# Minibinder design against a Spirochaetales restriction endonuclease

The target is a restriction endonuclease, or possibly one domain of it, from a Spirochaetales bacterium.

Target sequence: MNFKADRFVEELYSAYELFLLKNGKADGSDVFLDKLYPLLVPMARARKEYDKQAYAFDVARLFEEKELVLKNGKRFQFGPSRNINKALRILDSTGREHFLATIRFF

Starting binder sequence: MKLSEEDAEALEEIQKAADDLESFVEKQDLDEELSEKISERFQSIYSLIVKLLRTGEFDEKGLEVLEKAFEEIKEDVENQ

Backbone model:
């Protein structure tokens, strides 16, 4: 399956909204990326097994597309973590490491 | 907004059903076009769940709509 950042970001947003509702969080809240992963499996990855490394790869691809705008006009922003054990480790297109903890849509 | 206990339990059952359907779809030999369509249908189901919860329509009628959406995925796979 070919990765497309615009599809992935829409899938991630649906998981994000569901997480906010399940946990009573306000719109626009920062949500840990590791909490969204379990919600993506049935939505976006029905064709193959989707482990945490595949998720990290997709997030890394999305990280390179920070200017994407969702169909509803929202944008997204990744947030860092003080505790790297809760952060998703990704590699950018130059091979540099980034530790991304949260995402919010606004 | 925090979910009621009834809505939270129903949501967990729906997520389990979606996991089961995903497992069924994973076993199928889908062409790329159908695979993309099925992925979009799953995304639409999650969007519908959010909409029903936000509008207070996460009731028996709303659950029937969701069940129909799951059946449409099965039908698309079986009729390819």
């Amino acid at each position: 399956m070919n990765f497309k950042a615009d599809r992935f970001v829409e899938e991630l947003y649906s998981a994000y909204e569901l997480f906010l509702l399940k946990n009573g969080k306000a719109d626009g809240s920062d949500v840990f990326l590791d909490k969204l992963y379990p919600l993506l499996v049935p939505m976006a990855r029905a064709r193959k097994e989707y482990d945490k490394q595949a998720y990290a790869f997709d997030v890394a691809r999305l990280f390179e597309e920070k200017e994407l705008v969702l169909k509803n006009g929202k944008r997204f922003q990744f947030g860092p973590s003080r505790n790297i054990n809760k952060a998703l480790r990704i590699l950018d297109s130059t091979g540099r490491e980034h530790f991304l903890a949260t995402i919010r849509f606004f | 907004m925090k979910l009621s206990e009834e809505d939270a339990e129903a949501l967990e059952e729906i997520q389990k059903a979606a996991d089961d359907l995903e497992s069924f779809v994973e076993k199928q030999d889908l062409d790329e076009e159908l695979s993309e369509k099925i992925s979009e249908r799953f995304q639409s189901i999650y969007s519908l769940i959010v909409k029903l919860l936000r509008t207070g329509e996460f009731d028996e009628k709303g659950l029937e709509v969701l069940e129909k959406a799951f059946e449409e995925i099965k039908e698309d796979v079986e009729n390819q």

Every structure and outcome here is a computational prediction, with no experimental measurement behind it.

## 1. L11A

L11A shortens Leu11 in the binder's first helix. The starting design cannot be placed reliably on the target, so this leucine's partners are unknown. The variant is predicted to bind worse and is dropped. Its placement is also uncertain, leaving no contacts to explain the result.

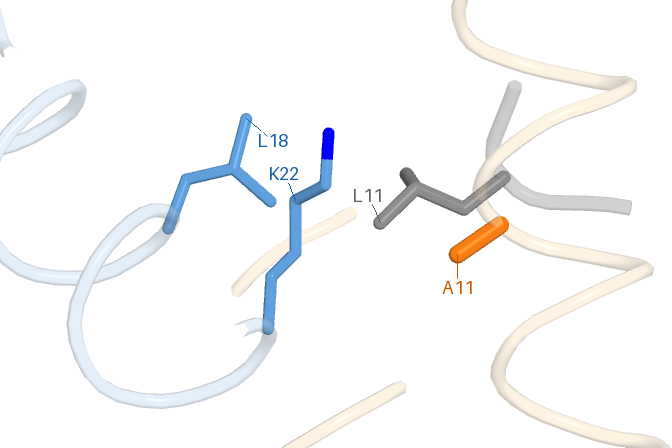
L11A with target Leu18 and Lys22, showing the old side chain in gray, the new one in orange and target residues in blue. Throughout, dashed lines are the polar contacts of just the one model drawn; only those that persist from model to model count as bonds in the text.

## 2. L3W

L3W puts a bulky aromatic ring in the binder's N-terminal loop, where Leu3 has no assignable contacts. The calculation disfavors the change, and the starting design stays. There is still no dependable binding geometry from which to read a cause.

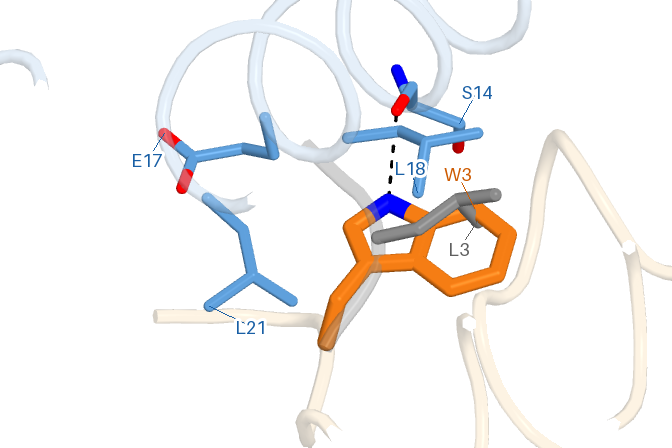
L3W with target Ser14, Glu17, Leu18 and Leu21, the old binder overlaid on the new pose.

## 3. E22H

E22H replaces Glu22 in the binder's first helix, whose partners are likewise unknown. Predicted binding is improved, making this the best design so far. The binder now adopts a well-defined position, with His22 against target Val41, Pro42 and Arg45 and hydrogen-bonded to the Val41 backbone. A mostly neutral ring probably suits this valine and proline surface better than a carboxylate, and it can also donate a hydrogen bond.

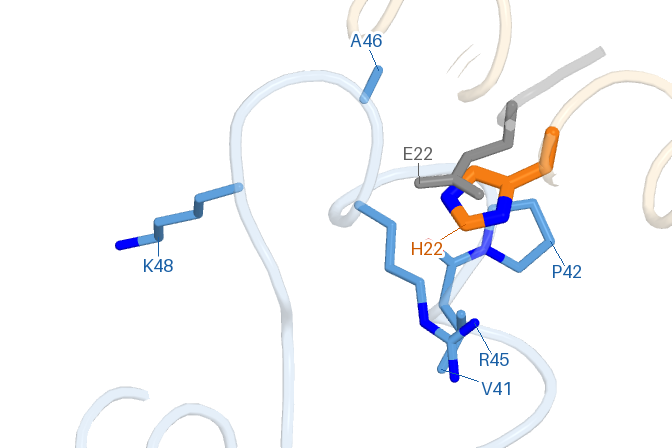
E22H with target Val41, Pro42, Arg45, Ala46 and Lys48.

## 4. L30W

L30W enlarges Leu30, a binder loop residue that only grazes target Ala46. The variant underperforms in silico and is set aside. Trp30 lies against target Ala46 and Lys48, while binder Tyr46 gains contact with target Leu39 and a hydrogen bond to its backbone. However, binder Val25 leaves target Ala46, and Tyr46 leaves target Pro42. Accommodating the large ring may cost more than its contacts return.

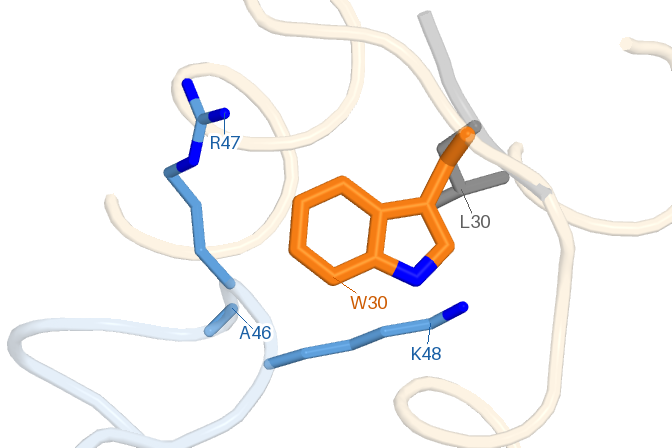
L30W beside target Ala46, Arg47 and Lys48.

## 5. Q15K

Q15K alters Gln15 in the binder's first helix, which rests against target Lys22 and hydrogen-bonds to it. The change is predicted to destabilize the complex and is not kept. The binder's placement becomes uncertain, plausibly because the new positive charge repels that target lysine.

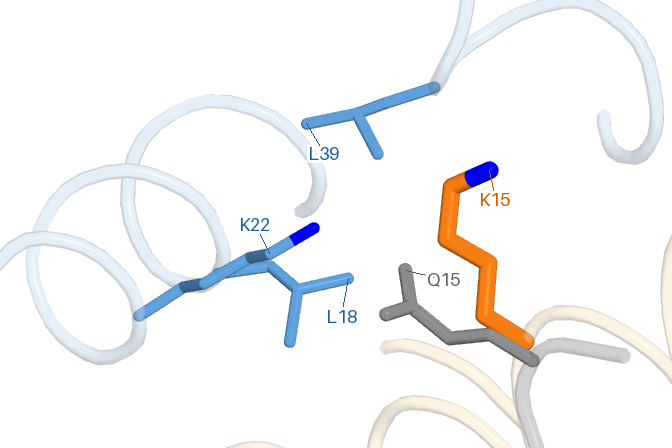
Q15K with target Leu18, Lys22 and Leu39.

## 6. V50I

V50I adds a carbon to Val50, which sits in the binder's second helix and touches target Glu17, Leu18 and Leu21. Predicted binding is essentially unchanged, so valine stays. Ile50 keeps those partners and also reaches target Ser14, but binder Ser47 loses its hydrogen bond to that serine. The gain and loss may cancel.

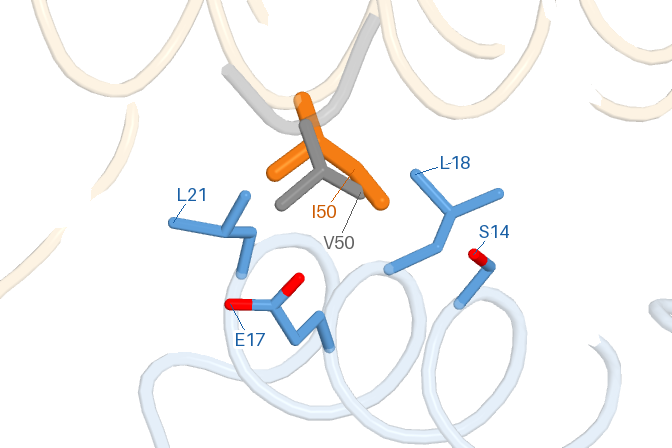
V50I with target Ser14, Glu17, Leu18 and Leu21.

## 7. S35A

S35A removes the hydroxyl from Ser35 in the binder's second helix, which touches target Arg47 and hydrogen-bonds to the backbone of target Ala46 and Arg47. The calculation is about neutral, and the change is not adopted. Ala35 still touches Arg47, which gains a hydrogen bond to the backbone of binder Leu30. That may offset losing the serine's bonds, along with target Arg45's contact with binder His22 and its salt bridge to binder Glu26.

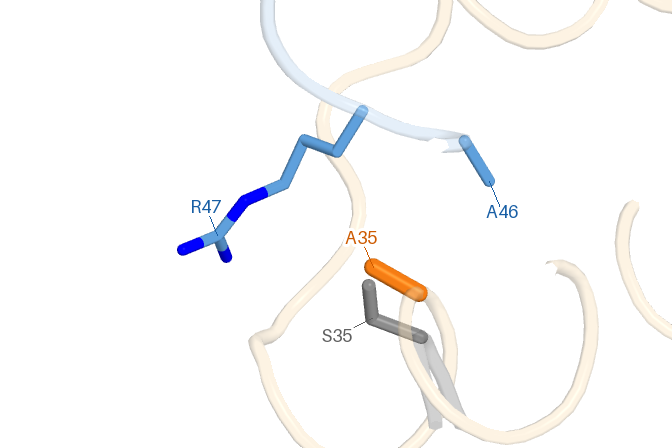
S35A beside target Ala46 and Arg47.

## 8. Q15A

Q15A trims binder Gln15 to a methyl group, removing the amide that bonds to target Lys22. Predicted binding is reduced, so glutamine remains. The complex no longer has a reliable geometry. Since alanine adds no charge, this suggests that the position needs enough side chain to reach the target.

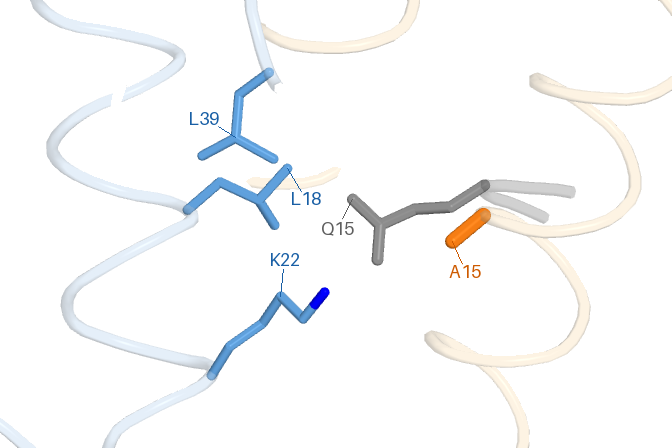
Q15A with target Leu18, Lys22 and Leu39.

## 9. Q15Y and F42V

Q15Y puts an aromatic ring in place of binder Gln15, the partner of target Lys22. F42V shrinks Phe42 in the binder's second helix, which covers target Pro42 and Met43. The pair is disfavored by the calculation and discarded, and the binder cannot be placed with confidence. Tyrosine may crowd its site, or valine may leave a hydrophobic gap, but the effects cannot be separated.

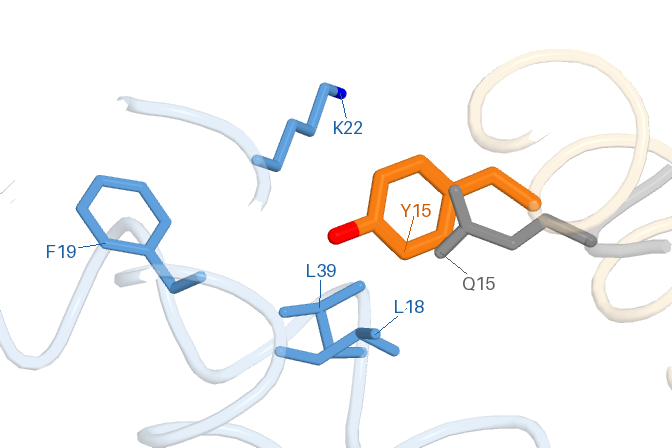
Q15Y with target Leu18, Phe19, Lys22 and Leu39.

## 10. L3A and E36V

L3A shortens binder Leu3, which leans on target Leu21. E36V removes the charge of Glu36 in the binder's second helix, which forms salt bridges with target Arg7 and Arg47. This variant is predicted to bind worse, and neither change is kept. Its binding position is unresolved. Lost nonpolar contact, lost charge pairing or both could be responsible.

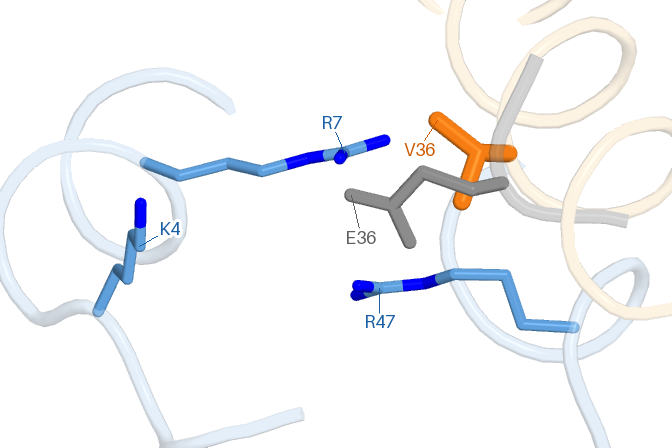
E36V with target Lys4, Arg7 and Arg47.

## 11. S47Q and V50I

S47Q lengthens binder Ser47, which hydrogen-bonds to target Ser14. One helical turn away, V50I again enlarges the valine facing target Glu17, Leu18 and Leu21. Together they are predicted to stabilize the complex, and both join His22 in the best design so far.

Gln47 hydrogen-bonds to target Ser14 and Glu17, while Ile50 adds contact with Ser14. Binder Glu12 gains a salt bridge to target Lys22, and binder Gln43 and Tyr46 bond to the backbones of target Glu10 and Leu39, respectively. Target Arg45 parts from binder His22 and Glu26, as does target Pro42 from Tyr46. Because V50I alone is neutral, glutamine's longer reach probably makes the difference, perhaps with help from isoleucine.

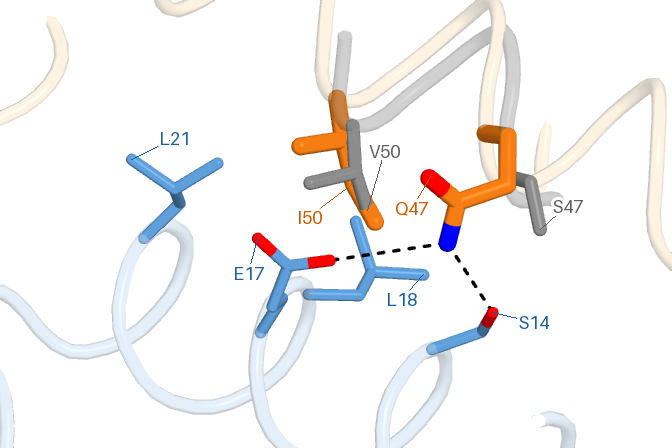
S47Q and V50I with target Ser14, Glu17, Leu18 and Leu21.

## 12. Q15L

Q15L swaps binder Gln15, still touching and hydrogen-bonding to target Lys22, for a nonpolar residue of similar size. The variant outperforms the best design so far in silico and replaces it. Leu15 settles against target Leu18. Burying nonpolar surface there seems worth more than the hydrogen bond, and leucine offers more reach than alanine without lysine's charge or tyrosine's bulk.

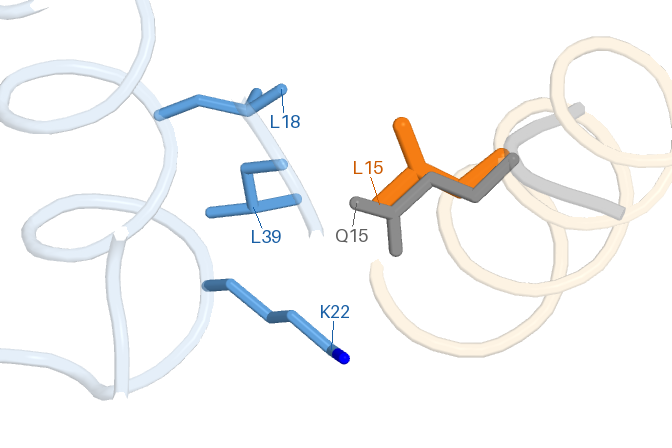
Q15L with target Leu18, Lys22 and Leu39.

## 13. E26K

E26K reverses the charge of Glu26 in the binder's first helix, now in only marginal contact with target Glu49. Predicted binding stays about level, and glutamate is retained. Lys26 lies along Glu49 and forms a salt bridge with it. Such a pair may add little if water already solvates both charges well.

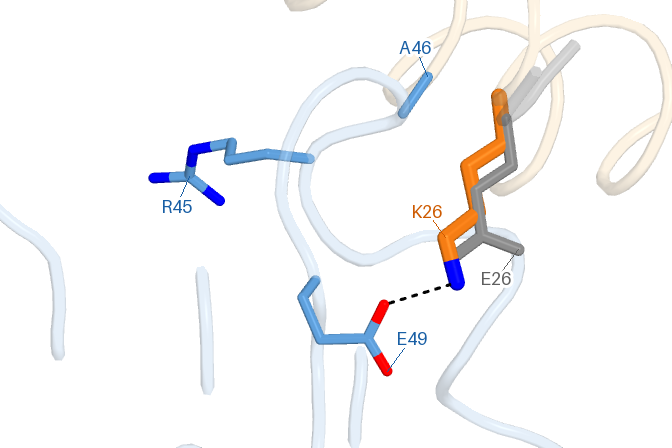
E26K with target Arg45, Ala46 and Glu49.

## 14. Q47S

Q47S restores serine in place of binder Gln47, which hydrogen-bonds to target Ser14 and Glu17. The reversal is predicted to destabilize the complex, so Gln47 stays. Ser47 scarcely reaches Ser14, binder Gln43 loses its bond to the target Glu10 backbone, and binder Tyr46 no longer rests against target Leu39. This isolates a contribution from Gln47 alongside Ile50, and suggests that it also steadies neighboring contacts.

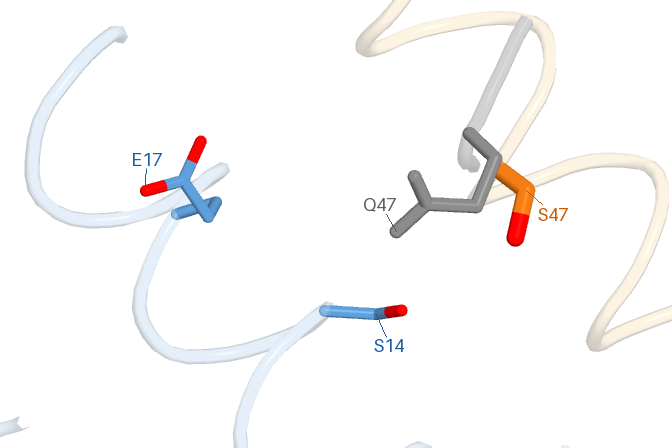
Q47S beside target Ser14 and Glu17.

## 15. L15M and I50K

L15M substitutes a more flexible side chain for binder Leu15, which touches target Leu18. I50K introduces a charge where binder Ile50 meets target Ser14, Glu17, Leu18 and Leu21. Predicted binding is sharply reduced, and the variant is rejected. No trustworthy arrangement of the complex remains. Burying lysine against the target's leucines is a likely cause, despite nearby Glu17, although methionine's share is unknown.

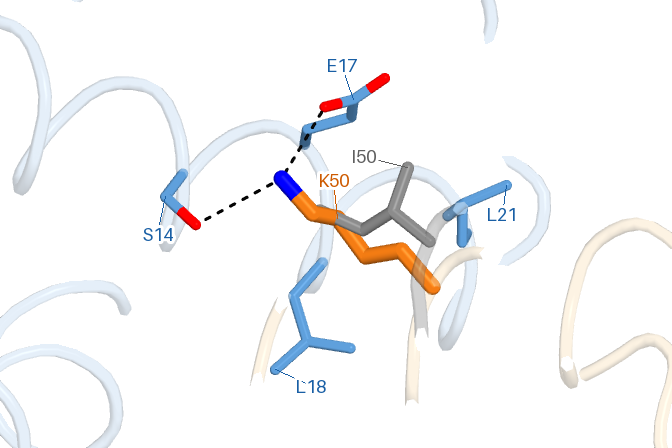
I50K with target Ser14, Glu17, Leu18 and Leu21.

## 16. Q43H

Q43H replaces Gln43 in the binder's second helix, which touches target Glu11 and Met43 and hydrogen-bonds to target Ser14 and the Glu10 backbone. The calculation favors the change, and it is kept. His43 retains the Ser14 bond and lies against Glu10, Glu11 and Met43. The backbone bond disappears, as do binder Gln47's bonds to target Ser14 and Glu17. The ring's fit may outweigh these losses, though the contacts alone do not establish that.

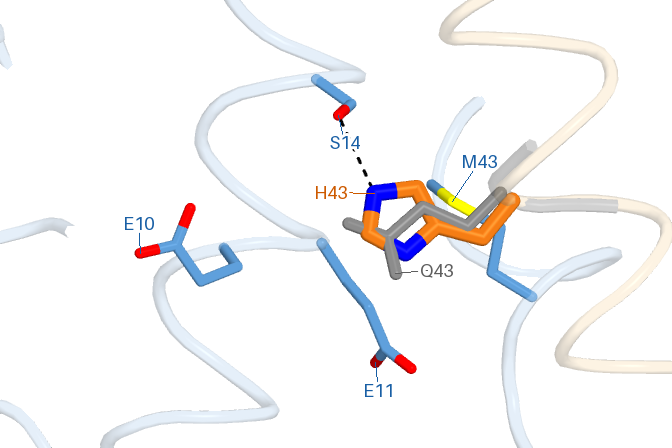
Q43H with target Glu10, Glu11, Ser14 and Met43.

## Final design

The best design overall is variant 16, carrying Q15L, E22H, Q43H, S47Q and V50I. It is predicted to bind far better than the starting design, and its interface is modelled with confidence.

Final binder sequence: MKLSEEDAEALEEILKAADDLHSFVEKQDLDEELSEKISERFHSIYQLIIKLLRTGEFDEKGLEVLEKAFEEIKEDVENQ

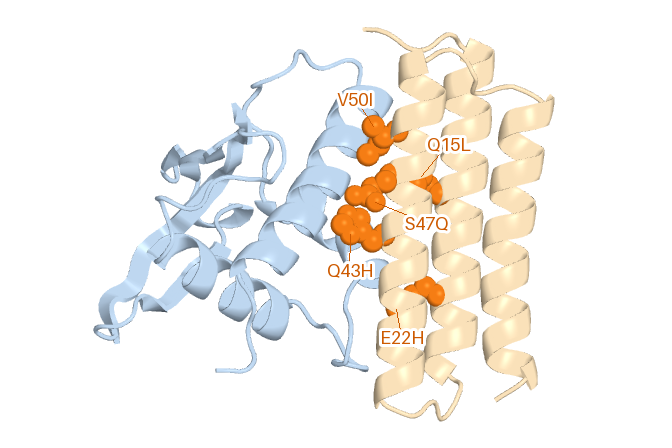
The whole final complex, with the target in pale blue, the binder in pale orange and side chains that differ from the start as orange spheres.

## What this target wants from a binder

The predictions favor nonpolar cover for target Leu18 and Leu21. Binder Tyr46, Ile49 and Ile50 meet Leu18, while binder Met1, Leu3, Ile50 and Leu53 gather around Leu21. Binder Leu11 and Leu15 end up against target Lys22, and leucine is the preferred residue among those tried at position 15.

Along the target stretch from Leu39 to Met43, the favored design uses rings. Binder His22 covers target Val41 and Pro42, and its arrival first gives a defined complex. Binder Phe42, His43 and Tyr46 surround target Met43, with His43 also hydrogen-bonding to target Ser14 and Tyr46 to the target Leu39 backbone.

Among polar residues, binder Glu36 pairs with target Arg7, and binder Arg54 with target Glu17. Glutamine is favored over serine at binder position 47, although that comparison precedes Q43H and the loss of the glutamine's hydrogen bonds.

The predictions argue against lysine or alanine at binder position 15 and tryptophan at 30, and, in the starting design, against tryptophan at 3 or alanine at 11. Lysine at 50 and smaller residues at 3, 36 and 42 are suspect, but appear only in paired changes. An added contact or salt bridge does not by itself improve predicted binding, so each change is best judged across the whole interface.